The starting design was a 91-residue minibinder that lay along an exposed strand of its target, the tail completion protein gp17 from Propionivibrio sp. Structures and outcomes alike were computed, each mutation's effect being inferred from a prediction rather than measured.

The target: MSAESDVYAALSGFSGLTAIVGTAIYPDVLPEKTPYPAVVFARVRTEPVISISNVYFGADVGLQVSCWGESRTEVDAAAVQADAALKASGILPTGRQSGYDPDAGLYAAVIDTEIFEQP

The starting binder: GPSMPRVIIEPIVNMRTGRVVNLRIILEEDGEGRELSEEEVRRLLGVDLSRYDLDKLTRRDVEEIALEAVRNLAARGRPIRVVVKTRLILL

Predicted starting complex, target first:
């Protein structure tokens, strides 16, 4: 299965997160009329792995899980739950960043993950 | 390591639409990167970008370009890493 489907399942199946964001867990981009707070998961890195026999083993995949919203407190709360959701599914967070997009007026909390994706 | 070159395939993607709006292919050597031309991509990576409609390039196309490059380099015995790094932008 894809890295994206694994992350979606981890996030959408975690009641701590869905209590905050409901069903607002989206691939790639925020919808035009996003109900905040919301979560986006997006593939941001792929490194293919080839054996010495030139056989494709799969890929090291970086997925970003981003929590967006109009309140710093609520975004940070969502990020705590997203982190817990990933860990509960055995997906290791490898980095965390906070931000604010002044053009959109939105706070962000970004969680980096690394997933090995089977062919 | 610092002596190992790396190829970065960087699709630039519109966050609102998910559309690939540009593709950069960068050879990184000794911490310095330079963007490769289509001719250099063909010569160095064995990938013919003219096979793709760059106006309709998909993320799947980018992943396939990366895999083709990796396979070609491995077949030549070249220990060059290939990585796709997506740059998300707002428009």
């Amino acid at each position: 299965m894809s890295a994206e489907s694994d992350v979606y399942a981890a996030l959408s199946g975690f009641s701590g997160l869905t209590a905050i964001v409901g069903t607002a867990i989206y691939p790639d981009v925020l919808p035009e009329k996003t109900p905040y707070p919301a979560v986006v998961f997006a593939r941001v890195r792929t490194e293919p792995v080839i054996s010495i026999s030139n056989v494709y083993f799969g890929a090291d995949v970086g997925l970003q899980v981003s929590c967006w919203g109009e309140s710093r407190t609520e975004v940070d709360a969502a990020a705590v739950q997203a982190d817990a959701a990933l860990k509960a599914s055995g997906i290791l967070p490898t980095g965390r960043q906070s931000g604010y997009d002044p053009d959109a007026g939105l706070y962000a909390a970004v969680i980096d993950t690394e997933i090995f994706e089977q062919p | 390591g610092p002596s190992m070159p790396r190829v970065i395939i960087e699709p630039i993607v519109n966050m609102r639409t998910g559309r690939v709006v540009n593709l950069r292919i960068i050879l990184e050597e000794d911490g310095e990167g330079r963007e490769l031309s289509e001719e250099e991509v063909r010569r160095l990576l064995g990938v013919d970008l003219s096979r793709y409609d760059l106006d309709k390039l998909t993320r799947r196309d980018v992943e396939e370009i990366a895999l083709e490059a990796v396979r070609n380099l491995a077949a030549r015995g070249r220990p060059i890493r290939v990585v796709v790094k997506t740059r998300l932008i707002l428009l």

The binder's V84 and T86 paired backbone to backbone with the target's T46 and V44. Alongside, its second helix hydrogen-bonded to T46 through E63 and covered the target's P48, I50 and Y56 with V70 and L67. Binder R59 and R81 formed salt bridges with target D28 and E47, and binder M15 rested on target W68. Each trial began from the best design so far, the baseline.

The first trial, A74V in the binder's second helix, strengthened predicted binding. Alanine had only grazed the target's N54, whereas valine packed against both I52 and N54, and binder R71 gained a hydrogen bond to the N54 backbone. The extra bulk probably helped the helix meet this target loop. V74 entered the baseline.

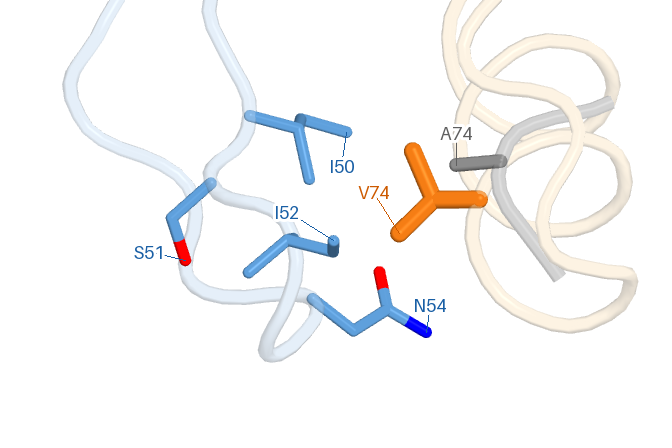
A74V beside target I50, S51, I52 and N54, with the old side chain gray, the new one orange and the target blue. Dashes in these pictures mark polar contacts in a single prediction; only those that persist from model to model count as bonds in the text.

Against the target, L67R, V74A and V84P together made for a far worse predicted binder, with no reliable placement. L67 had covered target I50 and Y56, a nonpolar surface ill suited to arginine. V84 had paired with target T46, and proline lacks the backbone NH such pairing uses. The loss could not be assigned to any one mutation, and the baseline stood.

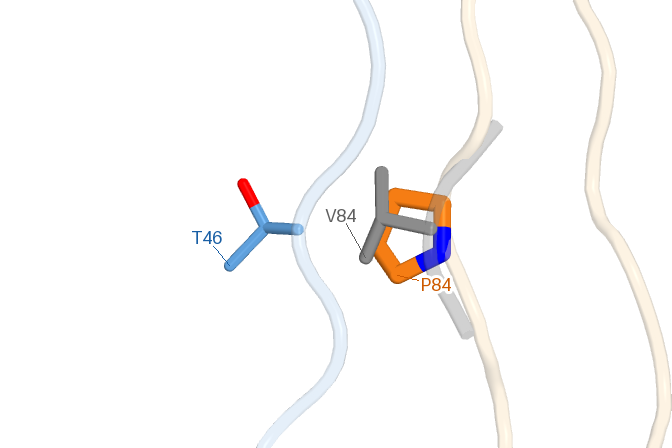
V84P beside target T46.

Introduced together, V41I, R60E and V70L improved the predicted affinity. Binder positions 41 and 60 made no lasting target contact before or after. L70 covered target P48 and I50 as valine had, and binder R71 now also leaned on I50. Leucine may have suited both the helix and this greasy patch, but its contribution was not isolated. All three were carried forward.

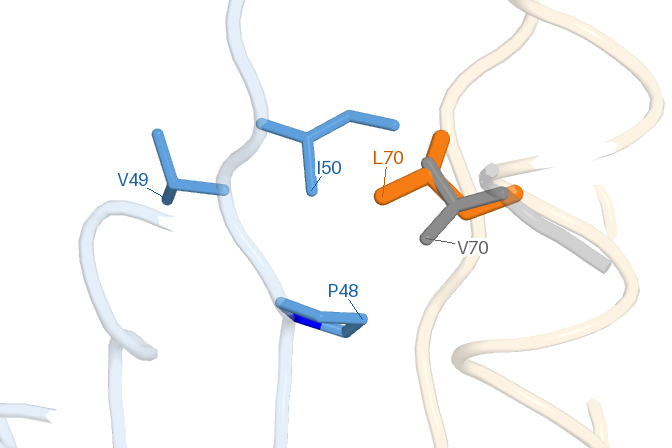
V70L beside target P48, V49 and I50.

According to the prediction, E10D made the binder far better at holding the target. Neither acid, in the binder's first strand, kept a target contact. Elsewhere, though, binder M15 gained a backbone hydrogen bond with target L30, and binder L90 settled onto target W68. The effect seemed indirect, and the contacts did not reveal how a shorter side chain produced it. D10 was kept.

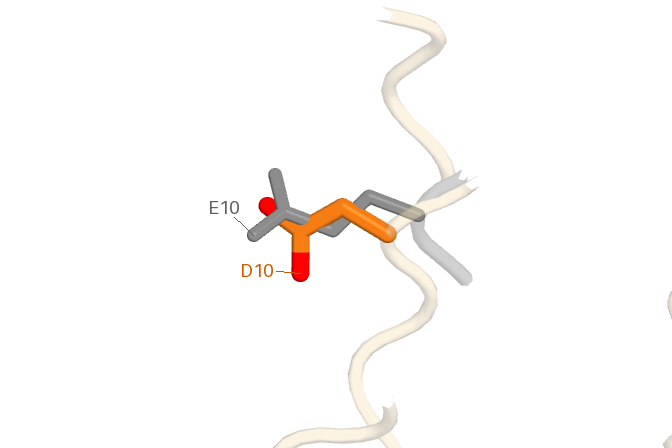
E10D, with no target residue near enough to draw.

Next came V74A alone, which made little difference to predicted complex formation. Valine had packed on target I50 and I52, while alanine only brushed I50 and N54, and binder R71 lost a hydrogen bond to N54. Valine's early advantage apparently mattered less in this improved interface. The baseline retained V74.

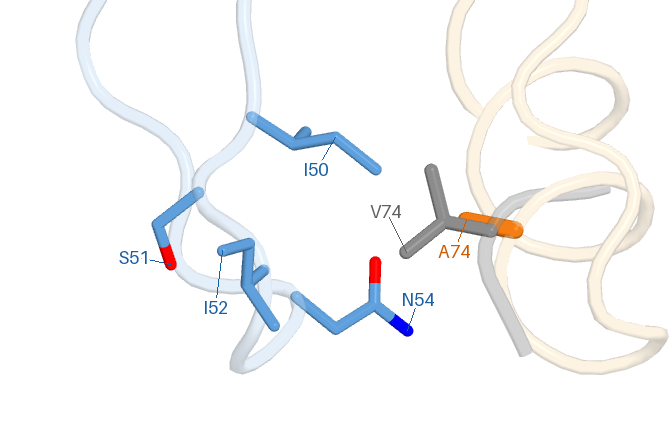
V74A beside target I50, S51, I52 and N54.

R16K, V82T and L90I together greatly weakened predicted binding, leaving the binder's position uncertain. Its R16 had hydrogen-bonded to the backbone of target L30 and P31 and packed on E32, an arrangement that lysine, with its single amino group, might not reproduce. V82 had hardly touched the target, while L90 had nestled against target L30, W68 and D101. Any of the three could have been responsible, and none was kept.

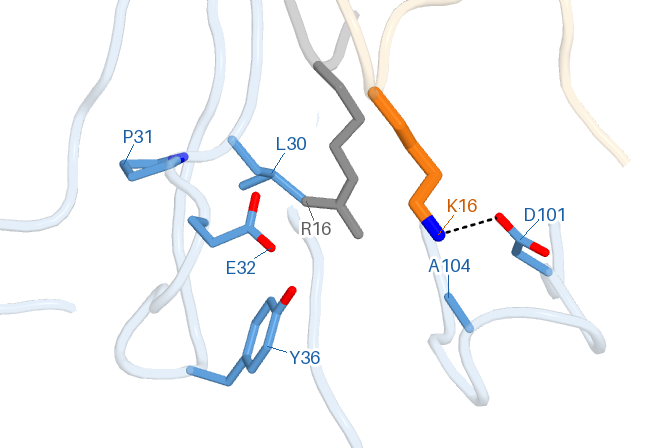
R16K near target L30, P31 and E32.

The combination R81H, V83Q and L90V made for a far worse predicted binder, again without a trustworthy complex. Histidine, shorter and mostly neutral, was unlikely to preserve R81's salt bridge with target E47. Glutamine put a polar group where V83 had packed on target R45 and E47, and valine shortened the side chain facing target W68. These possibilities were not separated, and the baseline stayed.

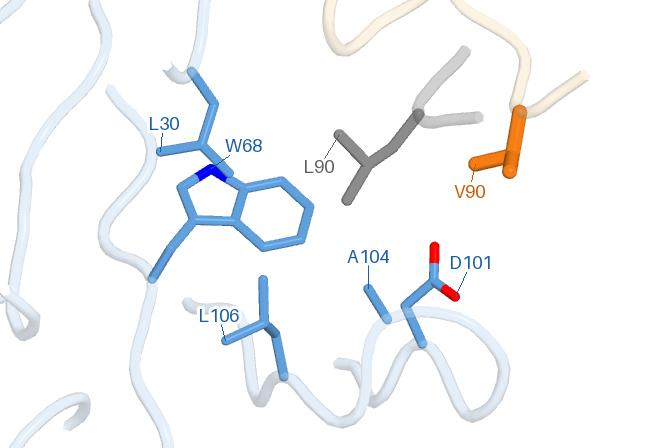
L90V laid onto the earlier design's pose, near target L30, W68 and D101.

Introduced alone, L90T severely compromised the predicted affinity. Leucine's contacts with target L30, W68 and D101 disappeared, and binder M15 also lost its hold on L30 and W68. Threonine was probably too short and polar to anchor this end of the interface. Like isoleucine and valine, it also branches next to the backbone, so leucine's shape may have mattered too. L90 remained.

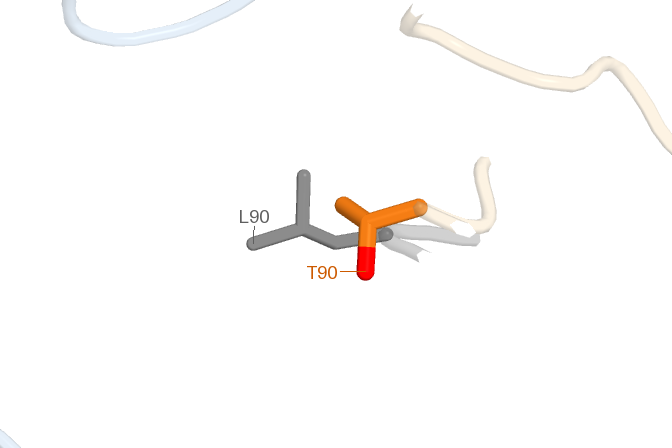
L90T, with the old binder laid onto the new pose and no target residue near enough to draw.

According to the prediction, V82I left the binder far worse at holding the target, with no dependable pose. Valine, in the binder's fourth strand, had only skimmed target T46, E47 and P48, so lost contacts offered little explanation. Perhaps there was no room for another carbon beside the strand pairing. Valine was retained.

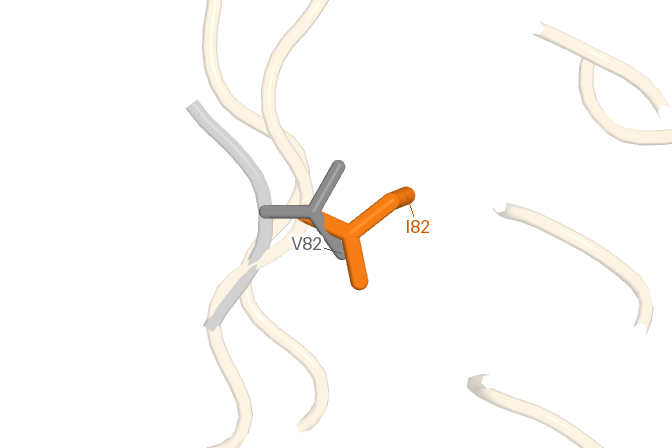
V82I, with no target residue near enough to draw.

For M15L, the predicted consequence was a gain in complex formation. Both residues made the backbone hydrogen bond with target L30 and packed on W68, but leucine exchanged methionine's contact with target V40 for packing on L30 itself. A more compact, less flexible side chain may have seated this binder loop better. L15 joined the baseline.

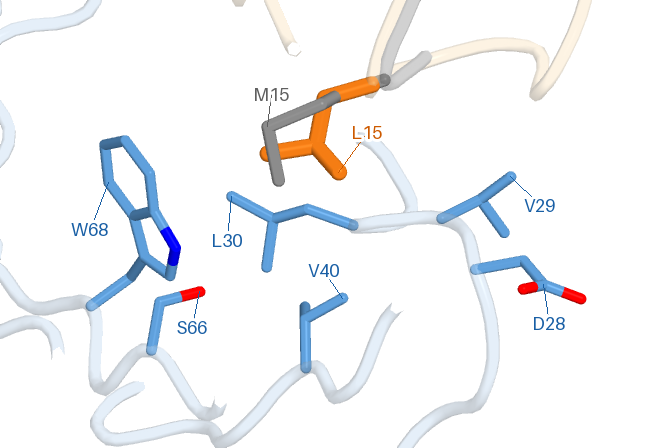
M15L among target L30, V40 and W68.

E63Y, in the second helix, weakened predicted binding. Glutamate had both packed on target T46 and hydrogen-bonded to it, and tyrosine preserved only the packing. That suggested a well-placed acceptor was worth more here than an aromatic ring. The baseline kept E63.

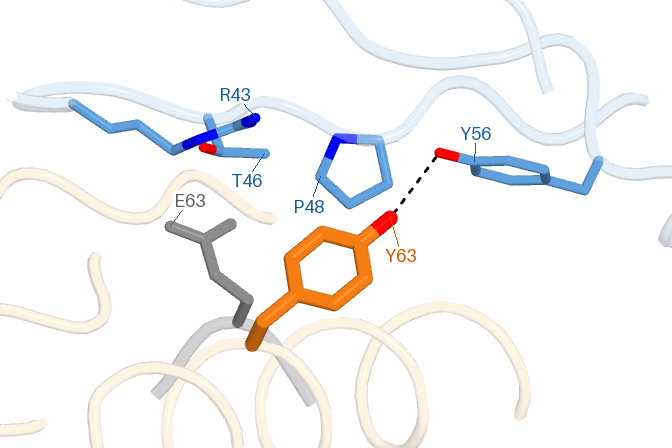
E63Y near target R43, T46, P48 and Y56.

Together, T17L, G18Y and R71T made for a far worse predicted binder. Leucine lost T17's faint contact with target V29, while Y18 packed on target D28 and V29 and hydrogen-bonded to D28. Binder E63 also gained a salt bridge with target R43. But T71 barely reached target I50 and N54, where arginine had packed on both and hydrogen-bonded to N54, and binder L15 lost L30 and W68. The new contacts apparently could not offset these losses, though no single mutation could be blamed. All three were dropped.

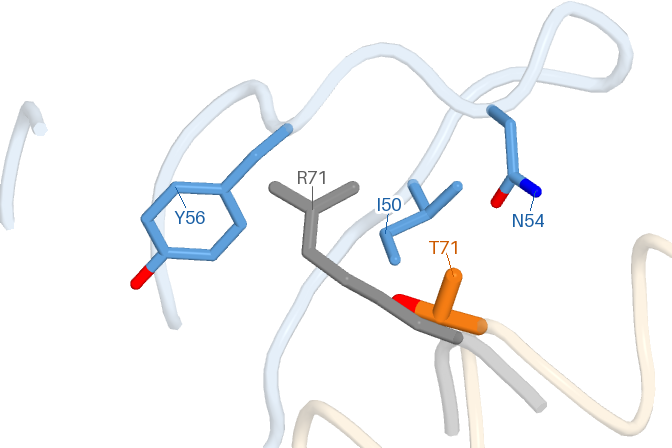
R71T beside target I50, N54 and Y56.

Introduced into the binder, L15F gave a much lower predicted affinity. Phenylalanine still packed on target L30 but lost the backbone hydrogen bond and the W68 contact, and neighbouring R16 let go of target L30, P31 and E32. The rigid ring probably displaced the loop from a space that had accommodated methionine and leucine. L15 stayed.

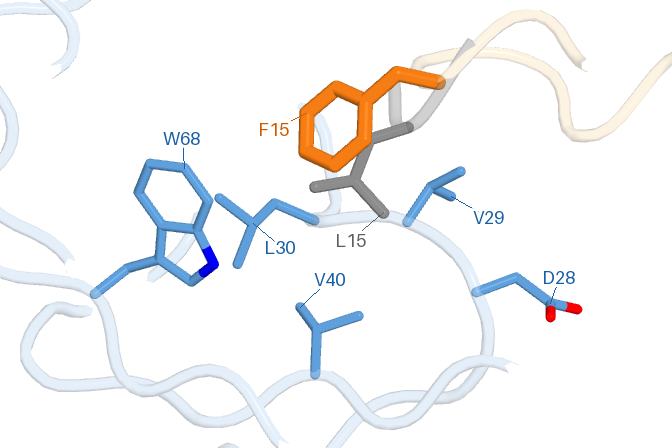
L15F among target L30, V40 and W68.

With L15Q, R81I and L90K, the binder was predicted to hold the target far less well, and no convincing complex emerged. Both leucines facing target W68 had become polar, and isoleucine could not form a salt bridge with target E47. Each was a plausible cost, and the baseline was unchanged.

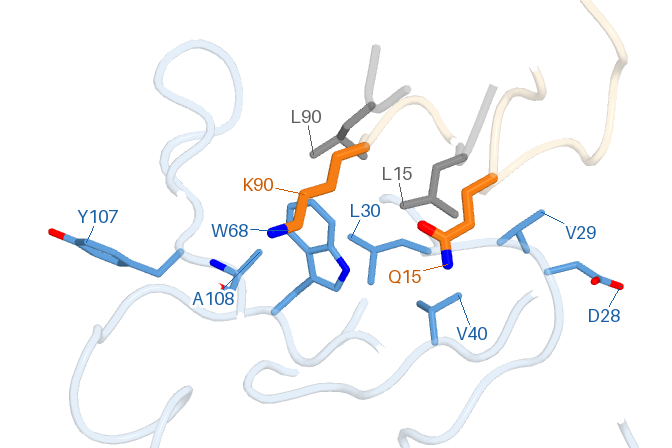
L15Q and L90K laid onto the earlier design's pose, near target L30, V40 and W68.

T86L brought a large predicted loss in complex formation, with no reliable pose. Threonine had packed on target V44 and paired with its backbone. Leucine could in principle make the same backbone bond, so its greater bulk or missing hydroxyl may have upset the local geometry. T86 was retained.

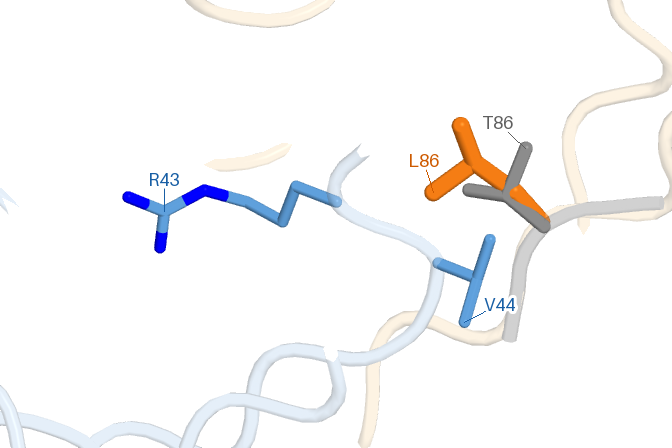
T86L beside target R43 and V44.

R16N greatly weakened predicted binding. Arginine had reached the backbone of target L30 and P31 and lain against E32, whereas asparagine only grazed V29 and L30. Binder L67 also lost contact with target P48. Asparagine was probably too short to fasten the two loops together, and R16 stayed.

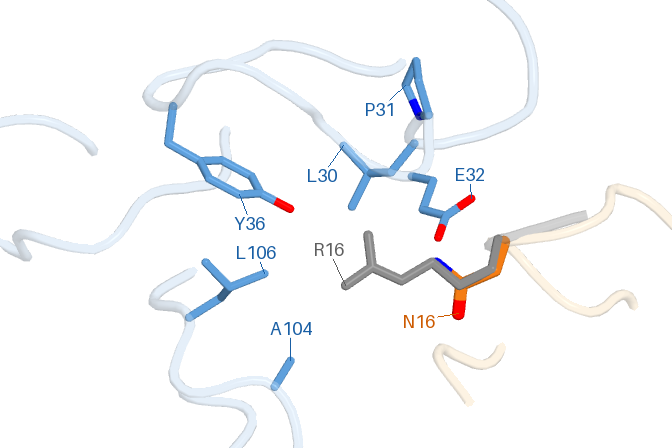
R16N near target L30, P31 and E32.

The best design overall was therefore the baseline reached with M15L, carrying E10D, M15L, V41I, R60E, V70L and A74V. It was predicted to bind far better than the start, with a confidently modelled interface.

Its sequence: GPSMPRVIIDPIVNLRTGRVVNLRIILEEDGEGRELSEEEIRRLLGVDLSRYDLDKLTREDVEEIALEALRNLVARGRPIRVVVKTRLILL

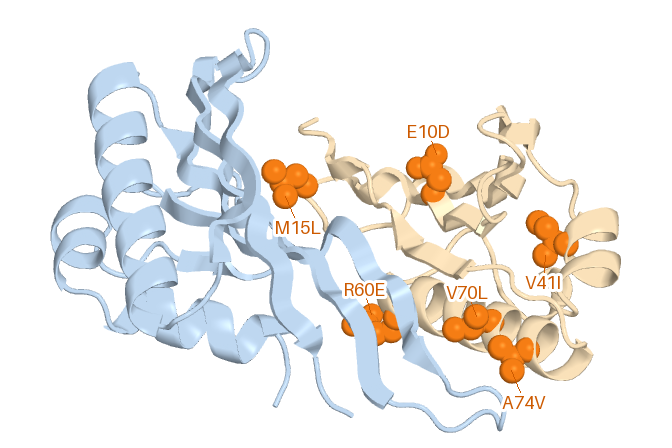
The final complex, with the target pale blue, the binder pale orange and the side chains changed from the start as orange spheres.

So what did this target want? The predictions favored backbone pairing with its V44 and T46 through binder T86 and V84, with valine rather than isoleucine at 82 and an acceptor, E63, facing T46. They favored leucines at binder 15 and 90 against target W68, a long arginine at 16 for the target's L30 and P31 backbone, and aspartate at 10, away from the interface.

The best model also covered target P48, I50 and Y56 with binder L67 and L70, bonded R71 to target N54, and paired R59 and R81 with target D28 and E47, although none of these was tested alone. Position 74 tolerated alanine or valine once the rest had improved. The predictions argued against aromatics at 15 or 63, short polar residues at 16 or 90, and extra bulk at 82 or 86.